# Residue-level notes on a nanobody against archaeal ribonuclease P protein component 2

A tryptophan, held on a β-strand, is the most distinctive residue of the target surface considered here. Around it lie leucines and a valine that offer greasy contact, a serine and an asparagine that offer hydrogen bonds, and several charged side chains of both signs. The target is ribonuclease P protein component 2 from Archaea, possibly one domain of it. The binder is a nanobody, a single antibody domain that reaches its target mainly through three loops, CDR1 to CDR3.

Target sequence: MSIAPTLRPNKRYIAFKVNIEGPIKTQEAVKTILREATGFFGENTASRFGLWLTEFDEEKKQGILSCNRKYKGEAVAALTLIGSVGGSDASFQVLGVSGTIKALKRKFLKDGSNMSAL

Starting nanobody sequence: QVQLQESGGGLVQAGGSLRLSCATSTHLFSIGAIAWFRQAPGKEREFVAVLNPRIDFTDYANSVKNRFTISRDNAKNTVYLQMNSLKPEDTAVYYCAAGSGLGYSSRAEDYANWGQGTQVTVSS

Computed backbone of the complex, before any changes:
Amino acid sequence: MSIAPTLRPNKRYIAFKVNIEGPIKTQEAVKTILREATGFFGENTASRFGLWLTEFDEEKKQGILSCNRKYKGEAVAALTLIGSVGGSDASFQVLGVSGTIKALKRKFLKDGSNMSAL
Amino acid sequence: QVQLQESGGGLVQAGGSLRLSCATSTHLFSIGAIAWFRQAPGKEREFVAVLNPRIDFTDYANSVKNRFTISRDNAKNTVYLQMNSLKPEDTAVYYCAAGSGLGYSSRAEDYANWGQGTQVTVSS
Repeated sequence: MSIAPTLRPNKRYIAFKVNIEGPIKTQEAVKTILREATGFFGENTASRFGLWLTEFDEEKKQGILSCNRKYKGEAVAALTLIGSVGGSDASFQVLGVSGTIKALKRKFLKDGSNMSAL
Repeated sequence: QVQLQESGGGLVQAGGSLRLSCATSTHLFSIGAIAWFRQAPGKEREFVAVLNPRIDFTDYANSVKNRFTISRDNAKNTVYLQMNSLKPEDTAVYYCAAGSGLGYSSRAEDYANWGQGTQVTVSS
């Protein structure tokens, strides 16, 4: 790492895809992620992850979740433990992790997302 | 950048109630997470409660759960903190803070915009 610690990003960005029959709305995706993280890790612990759904494409069922760099592993685990959205069987597949959204999209979201910043 | 203004603080006896207000300069749906933090003298800011109206999500610190309720009035661009069963240890300056997007955090450093604070003093 050639960058001084004060210049390192404090965030990590996780690209993911939702495997679910039928549609999924952005609100459903983020509520599911936050509820499952707090349910699995506890509210005091999960709140430190700093989970933000920064982008979500409802047509492609793909999104970008940001988290505190320190808790990247826990954020990935929270996504992979999800089994349903709104009562429908579902899974969240992690596509990749990066320190910037630009690098994440280039490496893992080939079709140039139509996702809007949330 | 969103501007935040707290109000509703004051002096109250232990066991009493207060309702704090956080007025925002823009519609709540354009902001994201709006959280209450508090800071007692000589201590770091402590997470109290958060609401994200864009996803209808709320969360609370364990120390205030079941005593405090966070709510909103979208028409007034205002978030409220109803504080019941107040204790002397709730004495602090209460701040509201805004974080953009769909999510939340209990970490003060994750919030970019802050109000000036309102003093809450709970006497025994």

Residues are numbered sequentially along each chain, not by an antibody scheme. The structures are computed models, and every change in binding given here is likewise a prediction, not a measurement. Whether any of these designs binds in reality is unknown.

In the starting model, the binder's Ala33 sits against the target's Trp52, while Ile55 in CDR2 covers target Val30 and Lys31. In CDR3, Leu102 reaches target Val30 and Leu118, and Tyr104 lies over target Leu34 and Ser47. Each variant below is compared with the best design so far.

## 1. Arg107Asn

Position 107 is in CDR3. The binder's arginine lies against target Arg48 and Asn68 and hydrogen-bonds to Asn68. The substitution puts a shorter, uncharged side chain there.

Probably, Arg107Asn leaves the binder binding the target more tightly, according to the prediction, and it becomes the best design so far. The modelled Asn107 side chain hydrogen-bonds to the backbone of target Arg48. A likely reason is that a positive charge no longer sits beside the target's own arginine.

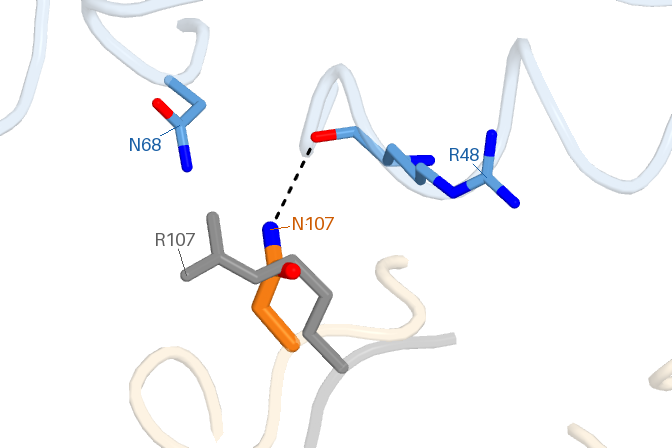
Close-up of Arg107Asn, with the old side chain in gray, the new one in orange, and target residues Arg48 and Asn68 in blue. Only one of the repeated predictions is pictured each time, with dashes for its possible hydrogen bonds; some don't hold up in repeat predictions, and the text doesn't count them.

## 2. Phe57Leu

Phe57 belongs to CDR2, where its ring rests on target Leu34. Leucine keeps the position hydrophobic but is smaller and not aromatic.

Following Phe57Leu, the binder–target complex shows badly impaired predicted binding, and the best design so far keeps its phenylalanine. The model gives no reliable placement for the variant, so there are no new contacts to read. Loss of the ring's broad surface over Leu34 may contribute, at least in this sequence background.

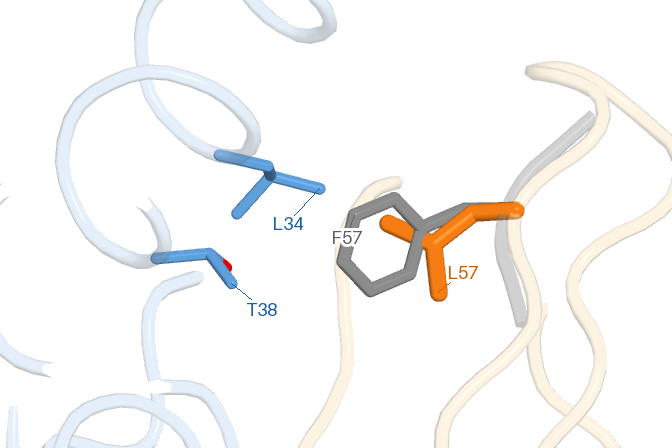
Close-up of Phe57Leu, laid onto the earlier design's pose, with target residues Leu34 and Thr38.

## 3. Asp59Phe with Ser106Ala

Two substitutions arrive together. In CDR2, Asp59 sits close to target Glu43, so two negative charges face each other. In CDR3, Ser106 lies against target Ser47, shares a backbone-to-backbone hydrogen bond with it, and adds side-chain hydrogen bonds to the same residue.

With Asp59Phe and Ser106Ala, this binder is predicted to grip the target better, and both changes are carried forward. Phe59 now lies along Glu43 and Ser47. Ala106 keeps the backbone hydrogen bond but not those of the side chain. Elsewhere, the Arg54 side chain gains a hydrogen bond to the backbone of target Leu118, while Phe57 loses its contact with Leu34 and Asn62 its contact with Asn44. Relief of the charge clash at position 59 is a plausible benefit, but the pair cannot be separated.

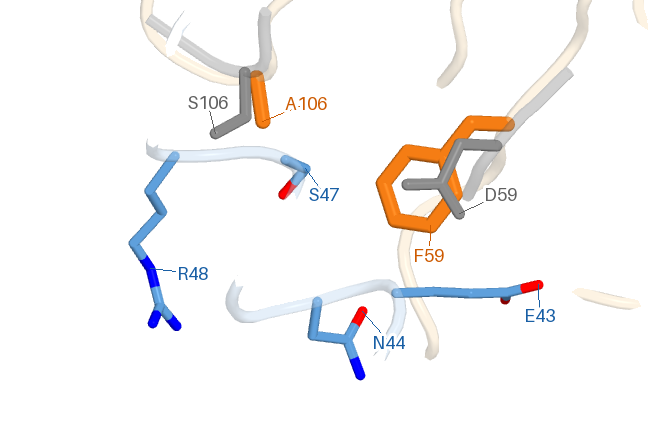
Close-up of Ser106Ala and Asp59Phe, with target residues Glu43, Asn44, Ser47 and Arg48.

## 4. Asn107Gln

Asn107, in CDR3, rests against target Arg48 and its side chain hydrogen-bonds to that residue's backbone. Glutamine carries the same amide group on a longer chain.

The binder with Asn107Gln underperforms the best design so far in the prediction, so asparagine stays. Gln107 still touches Arg48, but the hydrogen bond is gone from the model. The extra length probably costs the amide that bond.

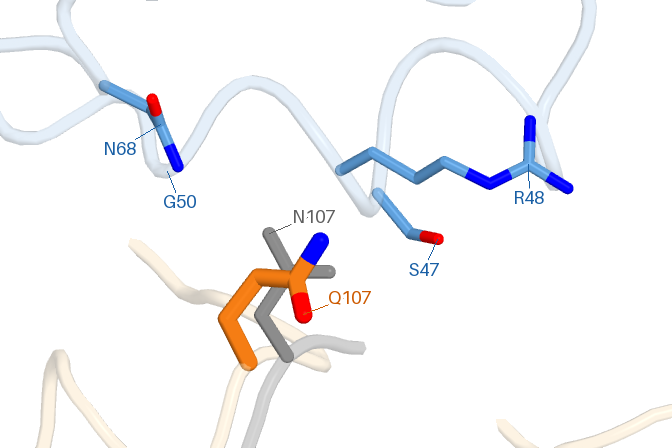
Close-up of Asn107Gln, with target residues Ser47, Arg48, Gly50 and Asn68.

## 5. Ala106Leu

Ala106 is a small CDR3 residue resting on target Ser47, to which it is also joined backbone to backbone. Leucine adds hydrophobic bulk at this point.

Probably, Ala106Leu leaves the binder binding the target far less tightly, as modelled, and the substitution is not kept. Leu106 shows the same kinds of contact with Ser47 as alanine did, so the contacts do not explain the drop. Crowding by the larger side chain is a possible cause.

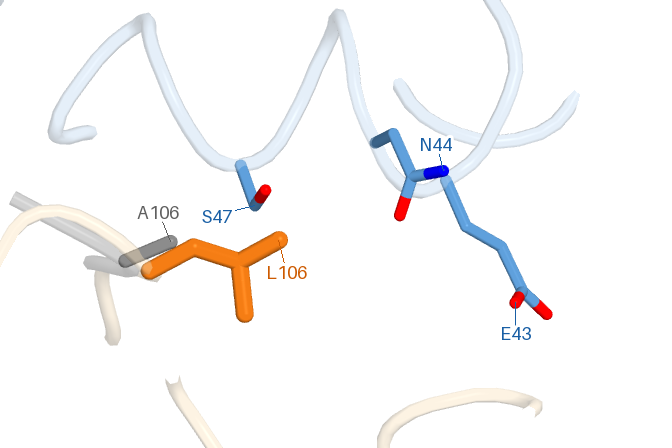
Close-up of Ala106Leu, with target residues Glu43, Asn44 and Ser47.

## 6. Ser100Thr with Gly101Ala

These neighbors in CDR3 have only marginal contact with the target: Ser100 grazes Trp52, and Gly101 grazes Trp52 and Leu118. Each substitution adds a little bulk.

Following Ser100Thr and Gly101Ala, the binder–target complex shows impaired predicted binding, and the best design so far is unchanged. Thr100 and Ala101 make the same faint contacts as before. Nothing in them accounts for the result, nor does this variant show which substitution matters.

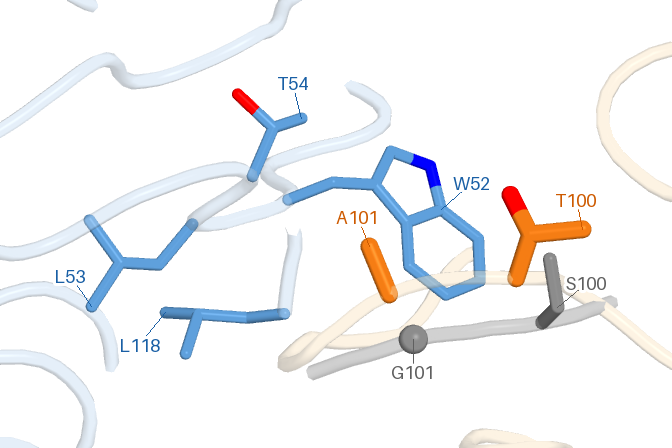
Close-up of Gly101Ala and Ser100Thr, with target residues Trp52, Leu53, Thr54 and Leu118.

## 7. Ser100Asn

Here Ser100 changes alone. It lies at the edge of the CDR3 contact, just within reach of target Trp52, and asparagine is larger but still polar.

With Ser100Asn, this binder is predicted to grip the target about the same, and serine is retained. Asn100 also makes only slight contact with Trp52. A residue this peripheral probably has little influence when one polar side chain replaces another.

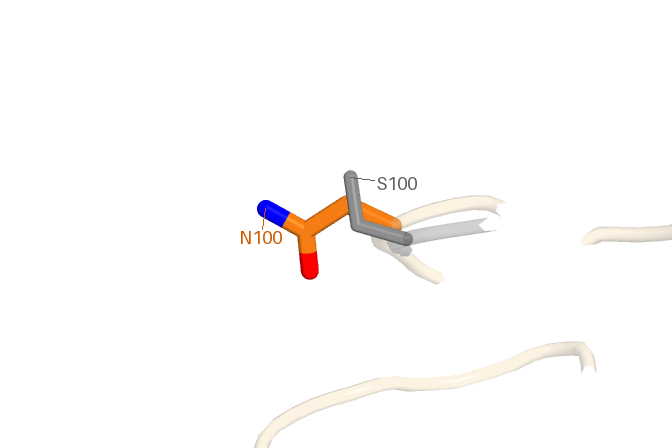
Close-up of Ser100Asn, with no target residue close enough to be drawn.

## 8. Gly103Glu with Tyr104Asn

Both residues are in CDR3. Gly103 lightly meets target Leu51 and Trp52. Tyr104 spreads over target Leu34 and Ser47 and shares a backbone-to-backbone hydrogen bond with Leu51. The substitutions bring in a negative charge and replace an aromatic ring with a small amide.

The binder with Gly103Glu and Tyr104Asn is predicted to fall far behind the best design so far, and neither change is kept. The model does not settle on a dependable arrangement. Loss of the aromatic surface and a charge placed near hydrophobic residues could both hurt, and their shares remain unknown.

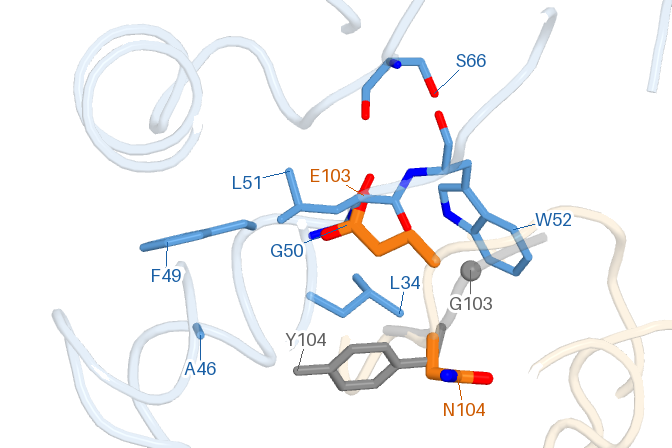
Close-up of Tyr104Asn and Gly103Glu, laid onto the earlier design's pose, with target residues Leu34, Ala46, Phe49, Gly50, Leu51, Trp52 and Ser66.

## 9. Ala106Glu

Position 106 changes again, from the alanine that sits on target Ser47 and bonds to it through the backbone. Glutamate is both longer and negatively charged.

Probably, Ala106Glu leaves the binder binding the target far less tightly, by the same kind of prediction, and alanine remains. No trustworthy position for Glu106 emerges from the model. Since leucine also does badly here, size is a likely common problem, with charge perhaps adding to it.

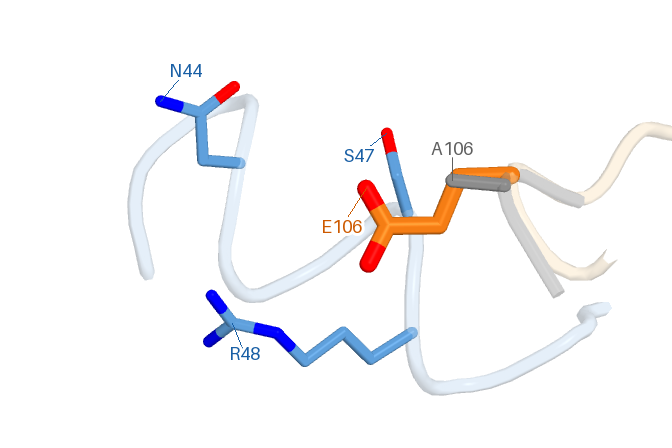
Close-up of Ala106Glu, with target residues Asn44, Ser47 and Arg48.

## 10. Phe29Leu with Gly99Ala

Phe29, in CDR1, has no lasting contact with the target. Gly99, in CDR3, just meets target Trp52. The first substitution trades an aromatic side chain for an aliphatic one, and the second adds a single methyl group.

Following Phe29Leu and Gly99Ala, the binder–target complex shows improved predicted binding, and both substitutions enter the best design so far. Ala99 now rests firmly against Trp52, while Leu29 still has no stable target contact. Contacts from Ile55 to Val30 and from Phe57 to Leu34 also appear. The added methyl offers the tryptophan more hydrophobic surface, a reasonable explanation that the paired change cannot confirm.

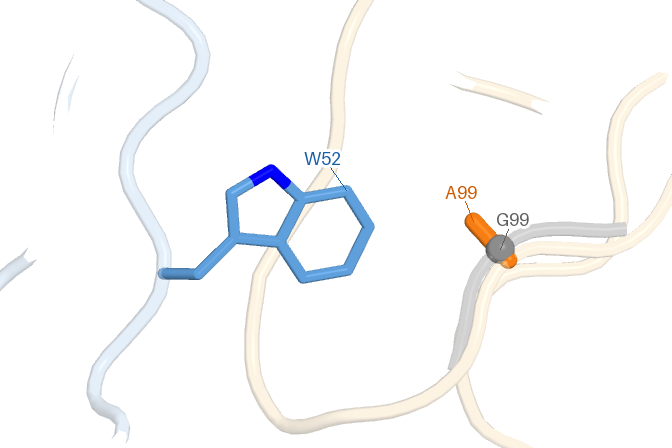
Close-up of Gly99Ala, with target residue Trp52.

## 11. Thr58Ile with Asn107Glu

Thr58, in CDR2, makes no steady contact with the target. Asn107 lies on target Arg48 and hydrogen-bonds to both its backbone and its side chain. The substitutions bring a hydrophobic residue to 58 and a negative charge to 107.

With Thr58Ile and Asn107Glu, this binder is predicted to grip the target about the same, and neither is carried forward. Ile58 gains no stable contact. Glu107 stays against Arg48 without the hydrogen bonds, and attraction between opposite charges may make up for their loss.

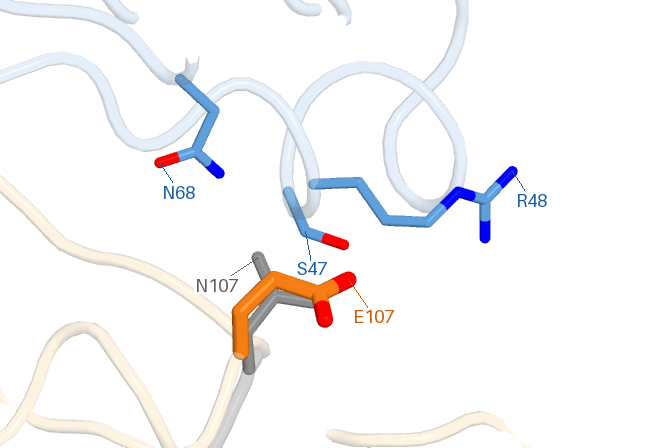
Close-up of Asn107Glu, with target residues Ser47, Arg48 and Asn68.

## 12. Phe57Leu, in the current background

This CDR2 substitution returns in a sequence that now also carries Phe59, Ala106, Leu29 and Ala99. As before, Phe57 rests on target Leu34.

The binder with Phe57Leu is predicted to outbind the best design so far, and leucine is now carried forward. Leu57 only brushes Leu34, but the neighboring Asp56 gains a salt bridge with target Lys31. That charge pairing may outweigh the lost ring contact. Why the same substitution fares so differently in the two backgrounds is not settled by the contacts.

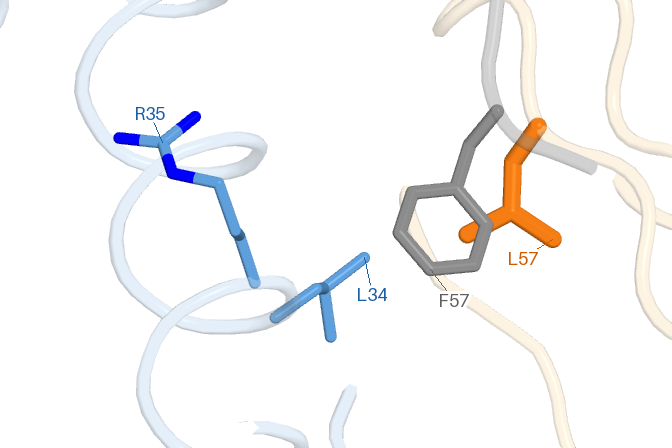
Close-up of Phe57Leu, with target residues Leu34 and Arg35.

## 13. Leu102Gly

Leu102, in CDR3, fills space against target Val30 and Leu118, and its backbone hydrogen-bonds to that of Leu53. Glycine removes the side chain altogether.

Probably, Leu102Gly leaves the binder binding the target far less tightly, as computed, and leucine stays. The model offers no dependable position for the altered loop. The likely cost is the hydrophobic contact with Val30 and Leu118, which glycine cannot supply.

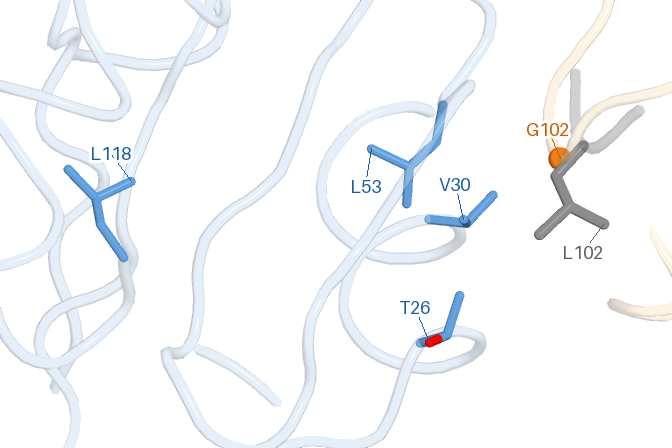
Close-up of Leu102Gly, with target residues Thr26, Val30, Leu53 and Leu118.

## 14. Asp110Leu

Asp110 lies late in CDR3. It now has light contact with target Pro9, Lys11, Gly50 and Trp52, and in the starting model it formed a salt bridge with Lys11. Leucine is of similar size but uncharged and hydrophobic.

Following Asp110Leu, the binder–target complex shows severely impaired predicted binding, and aspartate is kept. No firm placement of Leu110 is available. Loss of a negative charge near Lys11 is the simplest explanation.

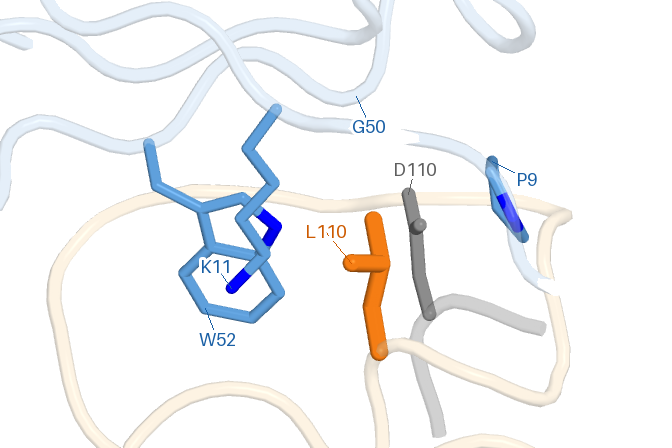
Close-up of Asp110Leu, with target residues Pro9, Lys11, Gly50 and Trp52.

## 15. Asn107Glu

The glutamate substitution at CDR3 position 107 now stands alone. Asn107 touches target Arg48 and its side chain hydrogen-bonds to the backbone there.

With Asn107Glu, this binder is again predicted to grip the target about the same, and asparagine remains. Glu107 keeps its contact with Arg48 but not the hydrogen bond. As in the paired variant, favorable charge may balance that loss.

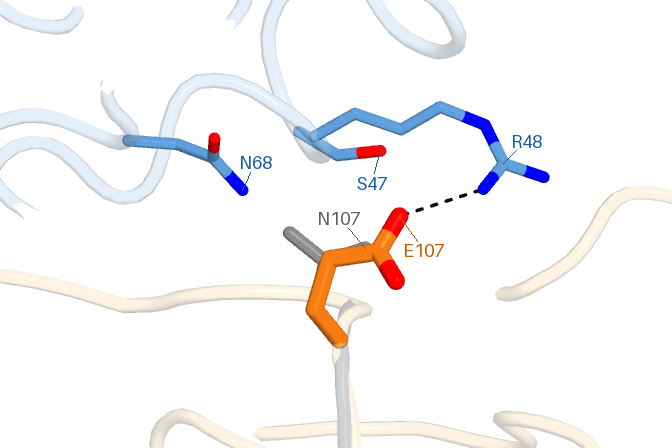
Close-up of Asn107Glu, with target residues Ser47, Arg48 and Asn68.

## 16. Tyr104His

Tyr104, in CDR3, lays its ring over target Leu34 and Ser47. Histidine is also aromatic, but smaller and more polar.

The binder with Tyr104His is predicted to underperform the best design so far by a wide margin, so tyrosine stays. His104 only skims Ser47, Gly50, Leu51 and Trp52, and contact with Leu34 disappears. The smaller, more polar ring probably covers this hydrophobic patch poorly.

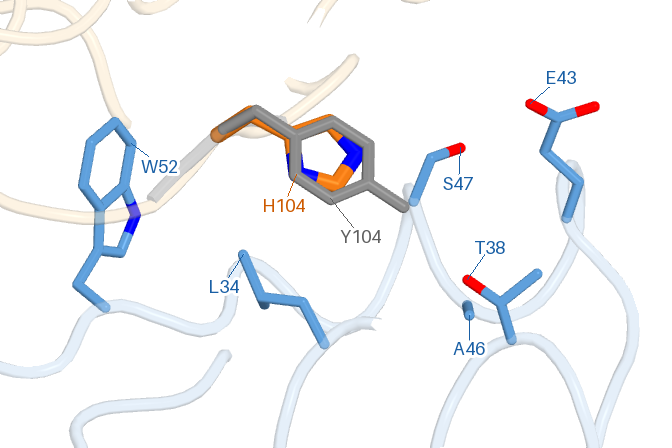
Close-up of Tyr104His, with target residues Leu34, Thr38, Glu43, Ala46, Ser47 and Trp52.

## 17. Ile55Gln

Ile55, in CDR2, rests on target Val30 and Lys31. Glutamine has comparable reach but ends in a polar amide.

Probably, Ile55Gln leaves the binder binding the target far less tightly, again as a prediction, and isoleucine is retained. Gln55 still meets Val30 but not Lys31. Leu57, Tyr104 and Ser105 gain contacts, whereas the Arg54 hydrogen bond to Leu118, the Asp56 salt bridge with Lys31 and the Phe59 contact with Ser47 all vanish. A polar group is likely a poor partner for Val30.

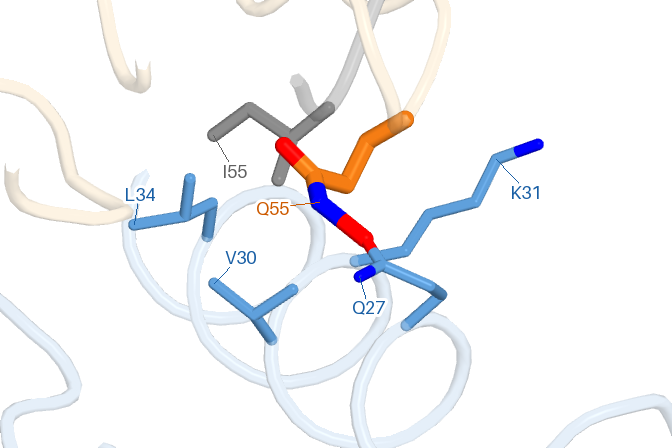
Close-up of Ile55Gln, with target residues Gln27, Val30, Lys31 and Leu34.

## The overall best design

The overall best design is the one reached with Phe57Leu in the later background. It differs from the start by Phe29Leu, Phe57Leu, Asp59Phe, Gly99Ala, Ser106Ala and Arg107Asn, and is predicted to bind far better than the starting nanobody.

Final nanobody sequence: QVQLQESGGGLVQAGGSLRLSCATSTHLLSIGAIAWFRQAPGKEREFVAVLNPRIDLTFYANSVKNRFTISRDNAKNTVYLQMNSLKPEDTAVYYCAAASGLGYSANAEDYANWGQGTQVTVSS

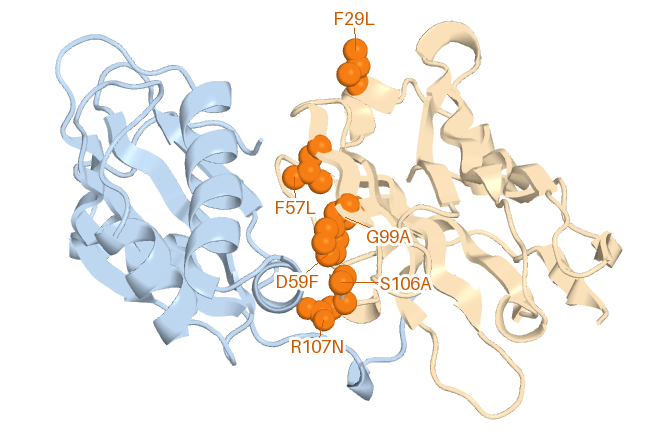
The whole final complex, with the target in pale blue, the binder in pale orange, and the side chains that differ from the start as orange spheres.

## What this target wants from a binder

The predictions favor a hydrophobic core built from Ile55, Leu102 and Tyr104. Isoleucine at 55 and leucine at 102 suit target Val30, and the polar or missing side chains tried there do far worse. Position 104 favors a large aromatic residue over target Leu34 and Ser47; histidine alone, and asparagine alongside Gly103Glu, both fare far worse.

Position 106 favors a small residue beside target Ser47, since leucine and glutamate are both strongly disfavored. Whether alanine beats serine there is open, because that change came with Asp59Phe. Likewise, Phe59 near target Glu43 and Ala99 against target Trp52 look favorable but were never tested alone.

Charge needs matching. The predictions favor keeping Asp110 near target Lys11, and they favor asparagine or glutamate over arginine or glutamine beside target Arg48. The pairings of Asp56 with Lys31 and Lys65 with Glu43 look sensible to keep, though neither binder residue was varied. Position 57 favors leucine only in the later background, so it is best judged together with its neighbors. Above all, the predictions advise against polar groups on the hydrophobic patch, bulk beside Ser47, and like charges face to face.